Ribosome-recycling factor: binder mutations one mutant at a time

The target is ribosome-recycling factor from Bacteria candidate phyla; the sequence shown may be a single domain of it.

Target sequence: MDLKDFQLSLDKCIEHLLNDMSQIHTGRATPELIEEVKVNAYGAVSPMKALANISISDAKSLLVQPWDKSILEAIEKGINASNLGFLPSIEGEYVRVKIPDLTEERRKEFVRIMKERVEACRVSIRNVRQEFMQETDMMIESGMSEDEGKRSKEEAEKMVKAANEKVEEMREKKESELMTV

Starting binder, the first working design: DLEELVRQFKGALIIFKIIIARYNELRASGNPDDRRQIRKARKAIEVQAEVLEELMEEIEEAEREERQ

Modelled complex:
Amino acid sequence: MDLKDFQLSLDKCIEHLLNDMSQIHTGRATPELIEEVKVNAYGAVSPMKALANISISDAKSLLVQPWDKSILEAIEKGINASNLGFLPSIEGEYVRVKIPDLTEERRKEFVRIMKERVEACRVSIRNVRQEFMQETDMMIESGMSEDEGKRSKEEAEKMVKAANEKVEEMREKKESELMTV
Amino acid sequence: DLEELVRQFKGALIIFKIIIARYNELRASGNPDDRRQIRKARKAIEVQAEVLEELMEEIEEAEREERQ
Repeated sequence: MDLKDFQLSLDKCIEHLLNDMSQIHTGRATPELIEEVKVNAYGAVSPMKALANISISDAKSLLVQPWDKSILEAIEKGINASNLGFLPSIEGEYVRVKIPDLTEERRKEFVRIMKERVEACRVSIRNVRQEFMQETDMMIESGMSEDEGKRSKEEAEKMVKAANEKVEEMREKKESELMTV
Repeated sequence: DLEELVRQFKGALIIFKIIIARYNELRASGNPDDRRQIRKARKAIEVQAEVLEELMEEIEEAEREERQ
């Protein structure tokens, strides 16, 4: 594993955390909450993001503007069937989706889950680091100079530090979002 | 089965054509207020193309199984 592949592995860990974070409902309206909802239209099942332009109306609601207004009812049905607790209503040529408020207990639960996902990401980064260090040691045993191995390890440590700093930034941002009333 | 997969493909193709038609309408209007919507329509075309590709692969597999 060279340093370029090592960076890609670290990026994959962070990308996974980003996805995990997006699944934690903060009580604010974001298109990510519904863009993967499956909608049955014209006899085919497609994700919401293929069928409609999704935009934020205000902090607690989304607007879903389908490319074809004939599927408004199909979109409403898809949201209801998802059991996400969102409240769709057809308003002219769009569907308004209302996002319910979080209770204090629900908010605390989501903070705990978010922190568990952050810790899992930090473990994954540590495992990627350990693998790189072991492979570098094997390359030294196979003919790489000790000086080259040392420089490679030092660069990898800088990259791990940067990755962990990004993870901490993501944690702080998400916790702030969850704790804001 | 194969007949249901073809039906699903035809439906997905209708959706694909609708998105493209809307994309072309937005582009032709020249309204700068539509730039975000144009970008989202282009992304929707890409997503629906993936849906069609997956259905085509399933149809091809089902056709091979029926010939055997």

Structures and outcomes alike are computed here, not measured: each mutant was judged by how its interface scored in a structure prediction model next to that of the working design.

1. The first mutant was Gly11Phe/Ile18Phe, both on the binder's helix 1. Gly11 sat at the edge, just reaching the target's Tyr42 and Ala44, while Ile18 lay against the target's Tyr42, Trp67 and Asp68. If Gly11Phe/Ile18Phe is made, the binder is predicted to bind the target far worse, so the working design stayed as it was. The model couldn't place the mutant reliably, so there are no new contacts to read. Two bulky aromatic rings were probably too large for this surface, though the pair can't tell us which one did the harm.

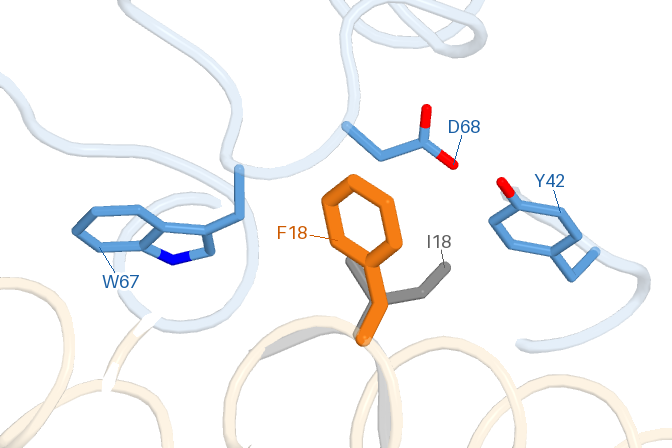
Close-up of Ile18Phe laid onto the earlier design's pose, with the old side chain gray, the new one orange and the target's Tyr42, Trp67 and Asp68 blue. In every panel, a dashed line is a polar contact in that particular model; the text goes by what most predictions agree on, which may be fewer bonds.

2. Next came Lys40Asn/Ala44Tyr on helix 2. The Lys40 side chain hydrogen-bonded to the backbone of the target's Ile54, and the binder's Ala44 nestled against the target's Ala50 and Trp67. Lys40Asn/Ala44Tyr is worth a look, because it is predicted to impair binding to the target severely. It was dropped. No trustworthy placement came back, so the new contacts are unknown. Asparagine is shorter than lysine and tyrosine much larger than alanine; either change could be to blame.

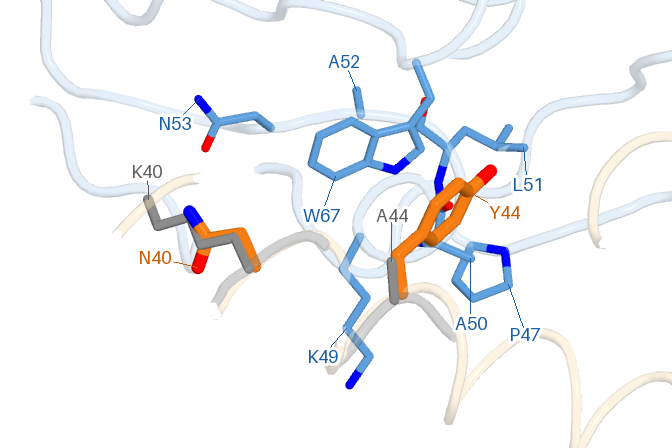
Close-up of Ala44Tyr and Lys40Asn laid onto the earlier design's pose, with the target's Pro47, Lys49, Ala50, Leu51, Ala52, Asn53 and Trp67.

3. Asp33Ser was a single mutation near the start of helix 2, at a residue with no steady contact to the target. Now, when it comes to Asp33Ser, predicted binding to the target stays about where it was, and the working design kept its aspartate. Ser33 made no steady contact either, although the binder's Lys40 now also rested on the target's Trp67. A position this detached from the target probably has little direct say in binding.

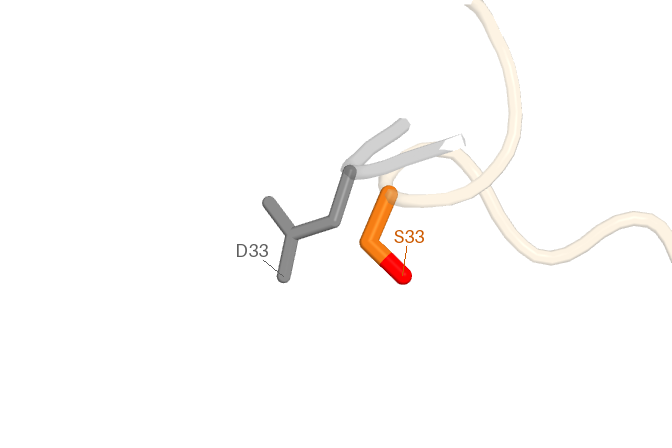
Close-up of Asp33Ser, with no target residue near enough to be drawn.

4. Ala41Leu put a larger nonpolar side chain in the middle of helix 2, where the binder's Ala41 touched the target's Trp67. For the Ala41Leu variant, the interface with the target is predicted to bind about the same, and the mutation wasn't carried forward. Leu41 still met Trp67, but the binder's Ile19, Arg22 and Ala44 all lost their contacts with that ring. Perhaps the bigger side chain simply took over nonpolar contact that its neighbors had been supplying.

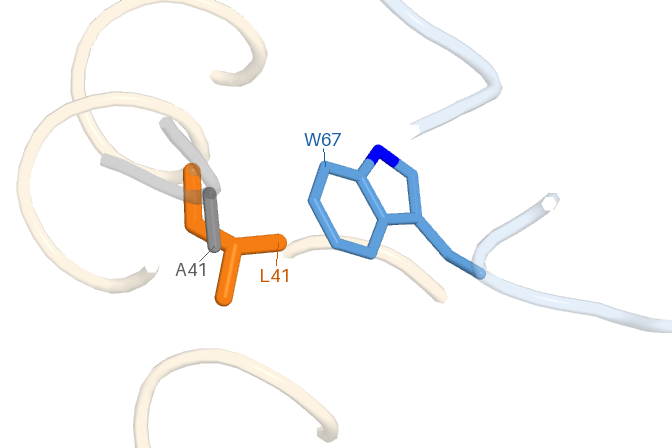
Close-up of Ala41Leu beside the target's Trp67.

5. Ile18Val/Val47Phe changed both helices. Ile18 touched the target's Tyr42, Trp67 and Asp68; Val47, on helix 2, touched the target's Pro47, Lys49 and Ala50. With Ile18Val/Val47Phe, the association of this binder with the target is predicted to deteriorate, so neither mutation was kept. Val18 lost Tyr42 and Phe47 lost Pro47. Nearby, Ile15 let go of the target's Ala41, Ala44 of its Ala50, and Gln48 of its hydrogen bond to Ser46. A smaller side chain at one site and a larger one at the other may both have upset the fit.

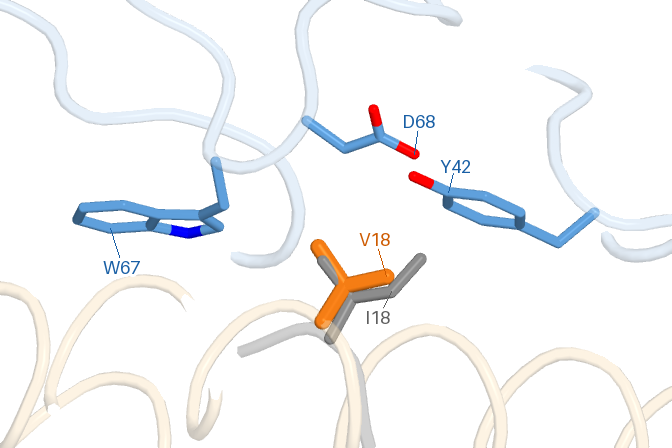
Close-up of Ile18Val with the target's Tyr42, Trp67 and Asp68.

6. Ile14Leu/Ala44Leu was another two-helix mutant. Ile14 leaned on the target's Tyr42, and the binder's Ala44 on the target's Ala50 and Trp67. If Ile14Leu/Ala44Leu is made, the binder is expected to bind the target far worse, and the working design was left alone. The predicted placement was too uncertain to yield contacts. Leucine is the same size as isoleucine but clearly larger than alanine, so crowding at 44 is a reasonable suspicion, not something this pair proves.

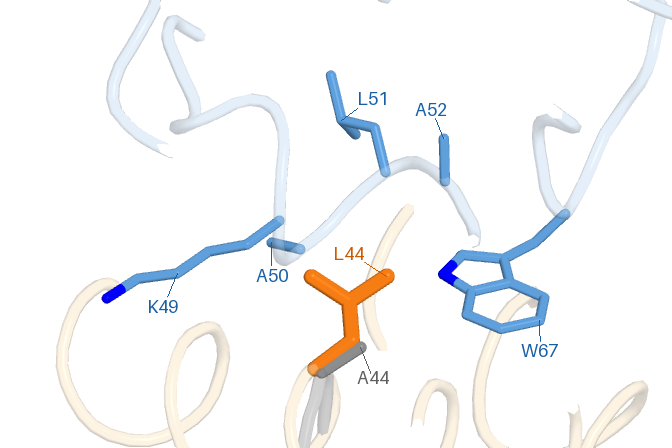
Close-up of Ala44Leu laid onto the earlier design's pose, with the target's Lys49, Ala50, Leu51, Ala52 and Trp67.

7. Ala41Val revisited the binder residue that sits on the target's Trp67, this time with a modest increase in size. Ala41Val is worth a look, because it isn't predicted to move binding to the target appreciably. The working design kept alanine. Val41 held the same contact with Trp67. Alanine, valine and leucine are all nonpolar, which probably explains why this spot accepts each of them.

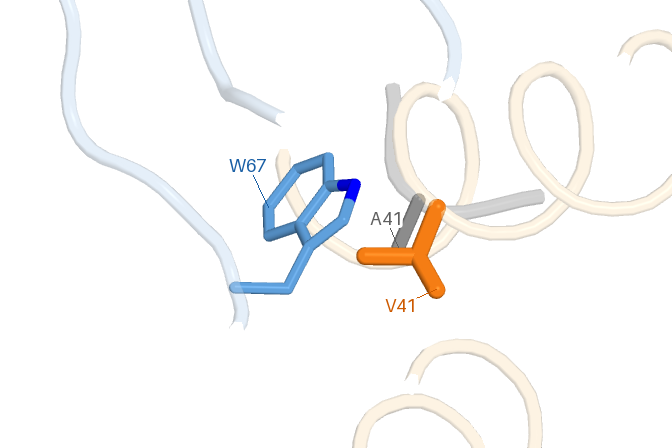
Close-up of Ala41Val beside the target's Trp67.

8. Val47Ala trimmed a helix 2 side chain that rested on the target's Pro47, Lys49 and Ala50. Now, when it comes to Val47Ala, binding to the target is predicted to get far worse, so valine stayed. The model had no dependable placement to offer, which leaves the replacement contacts unreadable. Because this was a single mutation, the loss can be pinned on it: alanine probably offers too little nonpolar surface here.

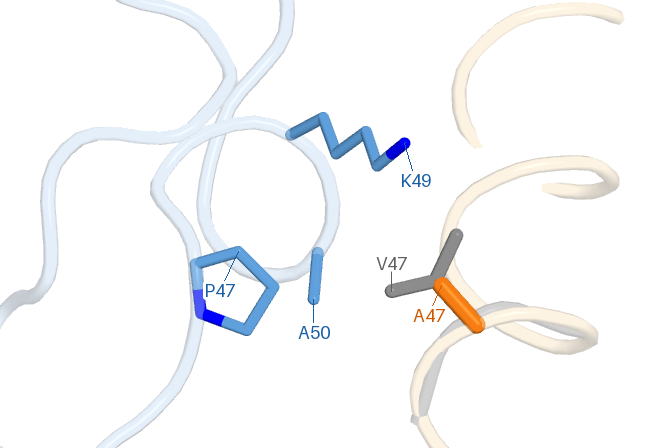
Close-up of Val47Ala laid onto the earlier design's pose, with the target's Pro47, Lys49 and Ala50.

9. Gly11Tyr/Arg22Ser altered two sites on helix 1. Gly11 only grazed the target's Tyr42 and Ala44, while Arg22 lay along the target's Trp67. For the Gly11Tyr/Arg22Ser variant, the interface with the target is predicted to bind much worse, and both mutations were discarded. Again the pose was too doubtful to interpret. Tyrosine adds bulk where there was none, and serine is too short to replace arginine's reach; the two effects can't be separated.

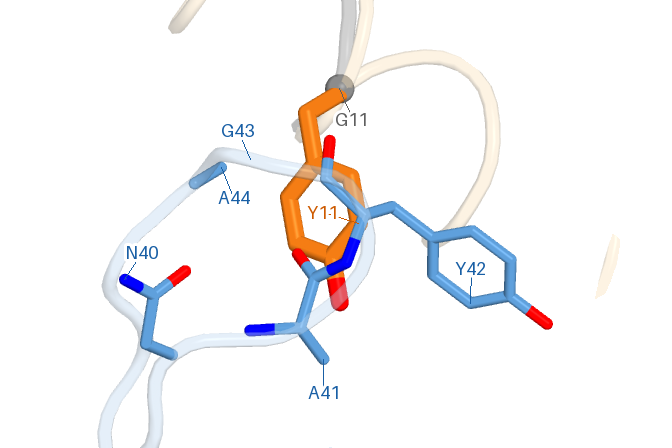
Close-up of Gly11Tyr laid onto the earlier design's pose, with the target's Asn40, Ala41, Tyr42, Gly43 and Ala44.

10. Ile14Met/Val47Ile looked mild on paper. Ile14 touched the target's Tyr42, and Val47 its Pro47, Lys49 and Ala50. With Ile14Met/Val47Ile, the association of this binder with the target is nevertheless predicted to deteriorate badly, so the working design didn't change. Met14 kept Tyr42; Ile47 kept Lys49 and Ala50 but lost Pro47, and the binder's Ile15 lost the target's Ala41. Those small losses don't fully account for so large a drop.

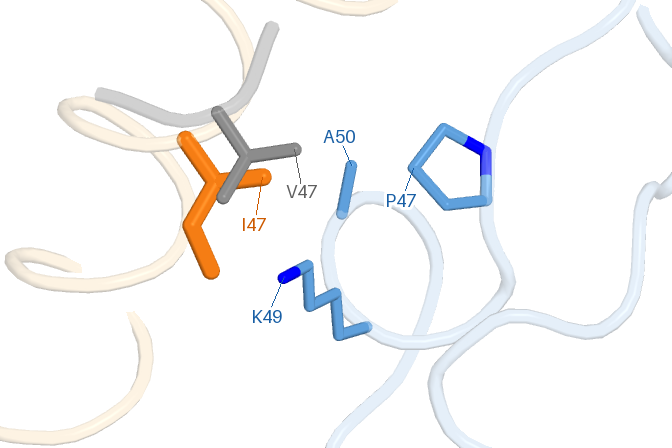
Close-up of Val47Ile with the target's Pro47, Lys49 and Ala50.

11. Ile18Leu/Arg22Lys made two conservative swaps on helix 1. Ile18 touched the target's Tyr42, Trp67 and Asp68, and Arg22 its Trp67. If Ile18Leu/Arg22Lys is made, the binder is predicted to bind the target better. Both mutations were carried forward. Leu18 kept Tyr42 and Asp68 but gave up Trp67, where Lys22 remained. The binder's Lys40 gained Trp67, while Ile15 lost Tyr42. That balance doesn't explain the gain, and the credit can't be divided between the two.

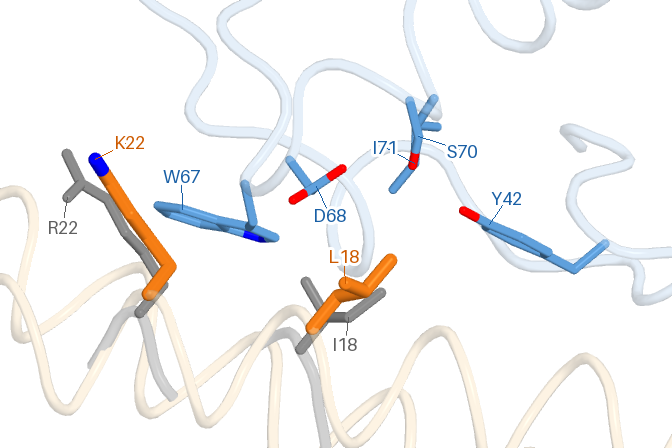
Close-up of Ile18Leu and Arg22Lys with the target's Tyr42, Trp67, Asp68, Ser70 and Ile71.

12. Ile19Leu/Gln37Ser changed one residue on each helix, both of them resting on the target's Trp67. Ile19Leu/Gln37Ser is worth a look, because it is predicted to impair binding to the target heavily. The working design, now with Leu18 and Lys22, stood. No reliable contacts could be drawn from the predicted pose. Serine is small and polar, so it probably covers the Trp67 ring poorly, but the change at Ile19 may share the blame.

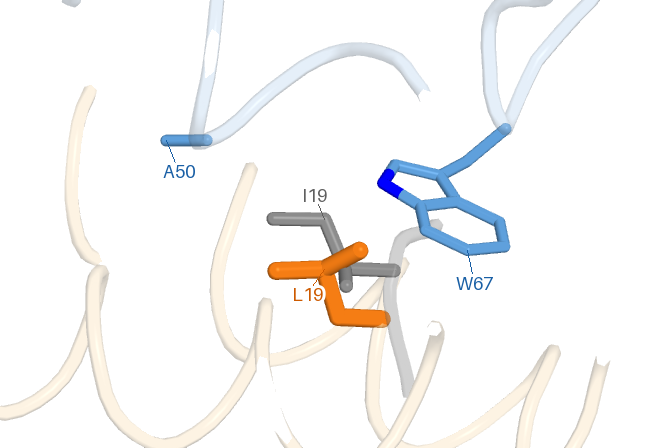
Close-up of Ile19Leu with the target's Ala50 and Trp67.

13. Gln37Leu then tried a nonpolar side chain at the same helix 2 position, where Gln37 lay against the target's Trp67. Now, when it comes to Gln37Leu, binding to the target is predicted to get better, and the mutation joined the working design. Leu37 kept Trp67 and added the target's Asn53. Since nothing else changed, the gain belongs to this mutation; a nonpolar side chain probably suits the tryptophan better than a polar one.

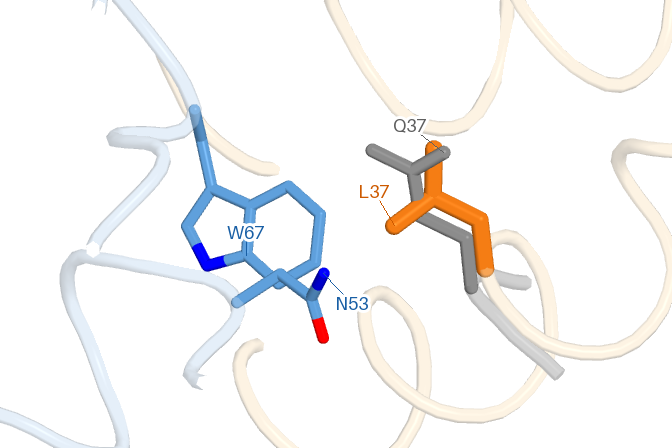
Close-up of Gln37Leu with the target's Asn53 and Trp67.

14. Leu18Val tested one of the carried mutations alone. Leu18 touched the target's Tyr42 and Asp68. For the Leu18Val variant, the interface with the target is predicted to bind worse, so leucine stayed. Val18 kept both contacts, while the binder's Ile15 picked up Tyr42 and Gln48 picked up the target's Ala50. The contact list therefore doesn't explain the loss; valine's smaller size may simply fill the site less well.

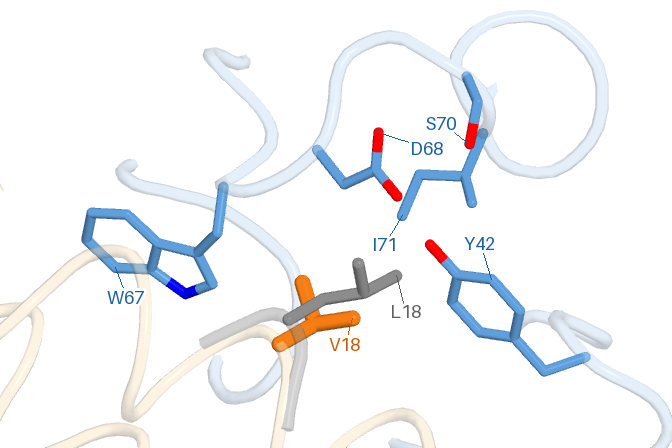
Close-up of Leu18Val with the target's Tyr42, Trp67, Asp68, Ser70 and Ile71.

15. Lys40Glu reversed the charge on helix 2. In the working design, Lys40 hydrogen-bonded to the target's Asn53 and rested on its Trp67. With Lys40Glu, the association of this binder with the target is predicted to hold at about the same level; lysine was retained. Glu40 lost the hydrogen bond but kept Trp67. Neither the positive charge nor that bond seems to contribute much by itself.

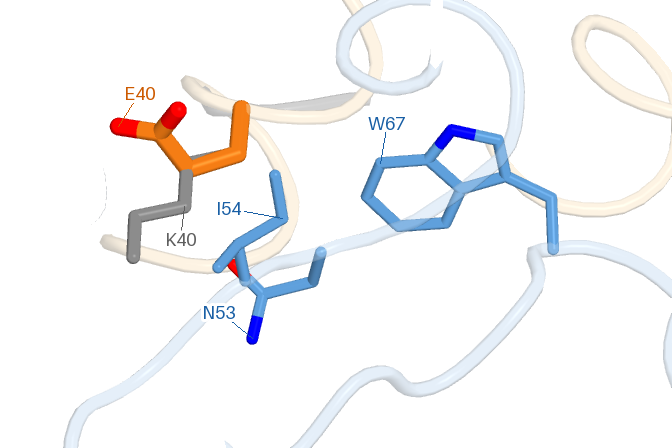
Close-up of Lys40Glu with the target's Asn53, Ile54 and Trp67.

16. Ala12Gln enlarged a helix 1 residue that just reached the target's Ala44. If Ala12Gln is made, the binder is predicted to bind the target far worse, and alanine was kept. Gln12 did form a hydrogen bond to the target's Ser46, and Ile15 gained Tyr42. In exchange, Ile15 lost the target's Ala41, Lys40 lost Trp67 and the binder's Ala44 lost Ala50. The larger polar side chain probably disturbed the surrounding nonpolar packing.

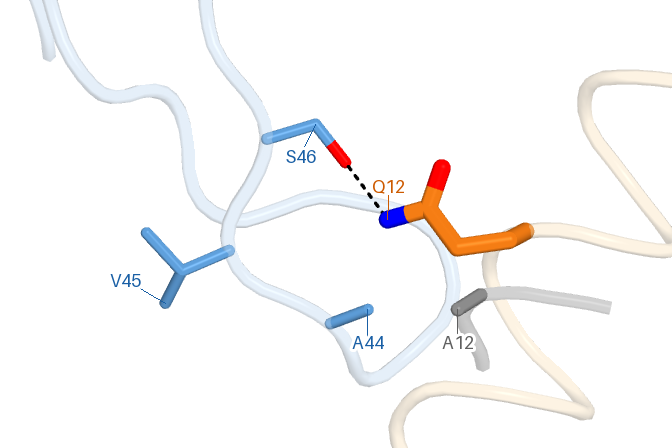
Close-up of Ala12Gln with the target's Ala44, Val45 and Ser46.

17. Ala44Trp placed a very large aromatic side chain on helix 2, where the binder's Ala44 touched the target's Ala50 and Trp67. Ala44Trp is worth a look, because it is predicted to impair binding to the target drastically. The working design kept alanine. The pose was too unsure for new contacts to be listed. As the only mutation present, it supports the idea that this site has little room.

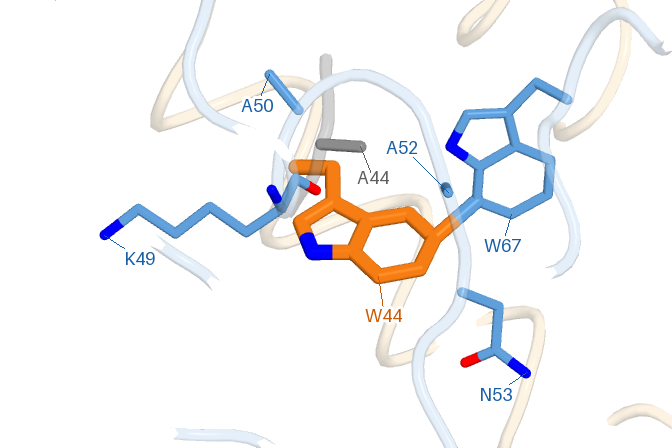
Close-up of Ala44Trp laid out with the target's Lys49, Ala50, Ala52, Asn53 and Trp67.

18. Gln48Asn shortened a helix 2 side chain while leaving its amide in place. Gln48 hydrogen-bonded to the target's Ser46. Now, when it comes to Gln48Asn, binding to the target is predicted to get far worse, so glutamine remained. No firm placement emerged to show what Asn48 touches. The chemistry is the same, so the shorter reach is the likeliest problem.

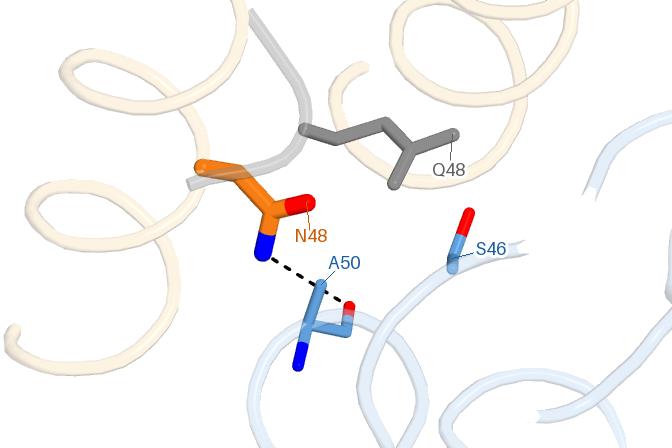
Close-up of Gln48Asn with the target's Ser46 and Ala50.

The best design overall is therefore the start plus Ile18Leu/Arg22Lys and Gln37Leu, and it is predicted to bind far better than the start.

Final binder: DLEELVRQFKGALIIFKLIIAKYNELRASGNPDDRRLIRKARKAIEVQAEVLEELMEEIEEAEREERQ

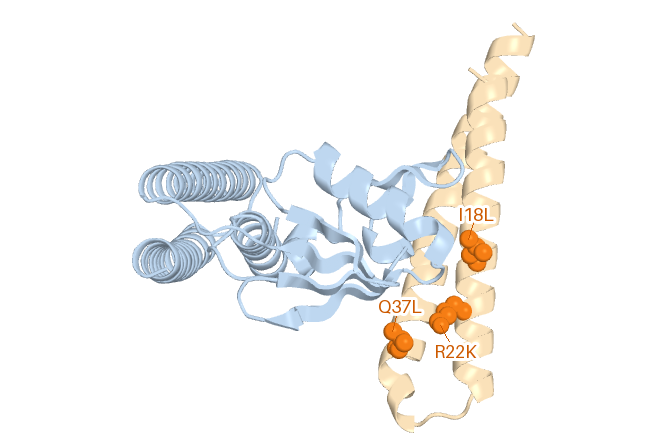
The whole final complex, target pale blue and binder pale orange, with the side chains that differ from the start as orange spheres.

So what does this target want? The predictions favor two helices laying a mostly nonpolar face around the target's Trp67, Tyr42 and Ala50. On helix 1, keep Ile14 and Ile15 against Tyr42, Ala41 and Leu51, and Ile19 on Trp67; the changes tried at 14 and 19 did badly, but always with a partner mutation. Position 18 favors leucine over valine, and phenylalanine did poorly there as part of a pair. A long, positively charged residue works at 22. Leave 12 as alanine, and be wary of aromatics at 11, though both were tested only in pairs.

On helix 2, use leucine at 37 to cover Trp67. Keep 44 as alanine, since tryptophan failed alone and the other large residues failed in pairs. Valine suits 47: alanine was clearly too little, while isoleucine and phenylalanine lost out in company. Glutamine at 48 should stay for Ser46. Position 41 tolerates small to medium nonpolar residues, and 40 accepts lysine or glutamate, so those are the places to spend freedom on other needs. Above all, avoid adding bulk where the helices sit close to the target, and don't assume one new hydrogen bond will pay for lost packing.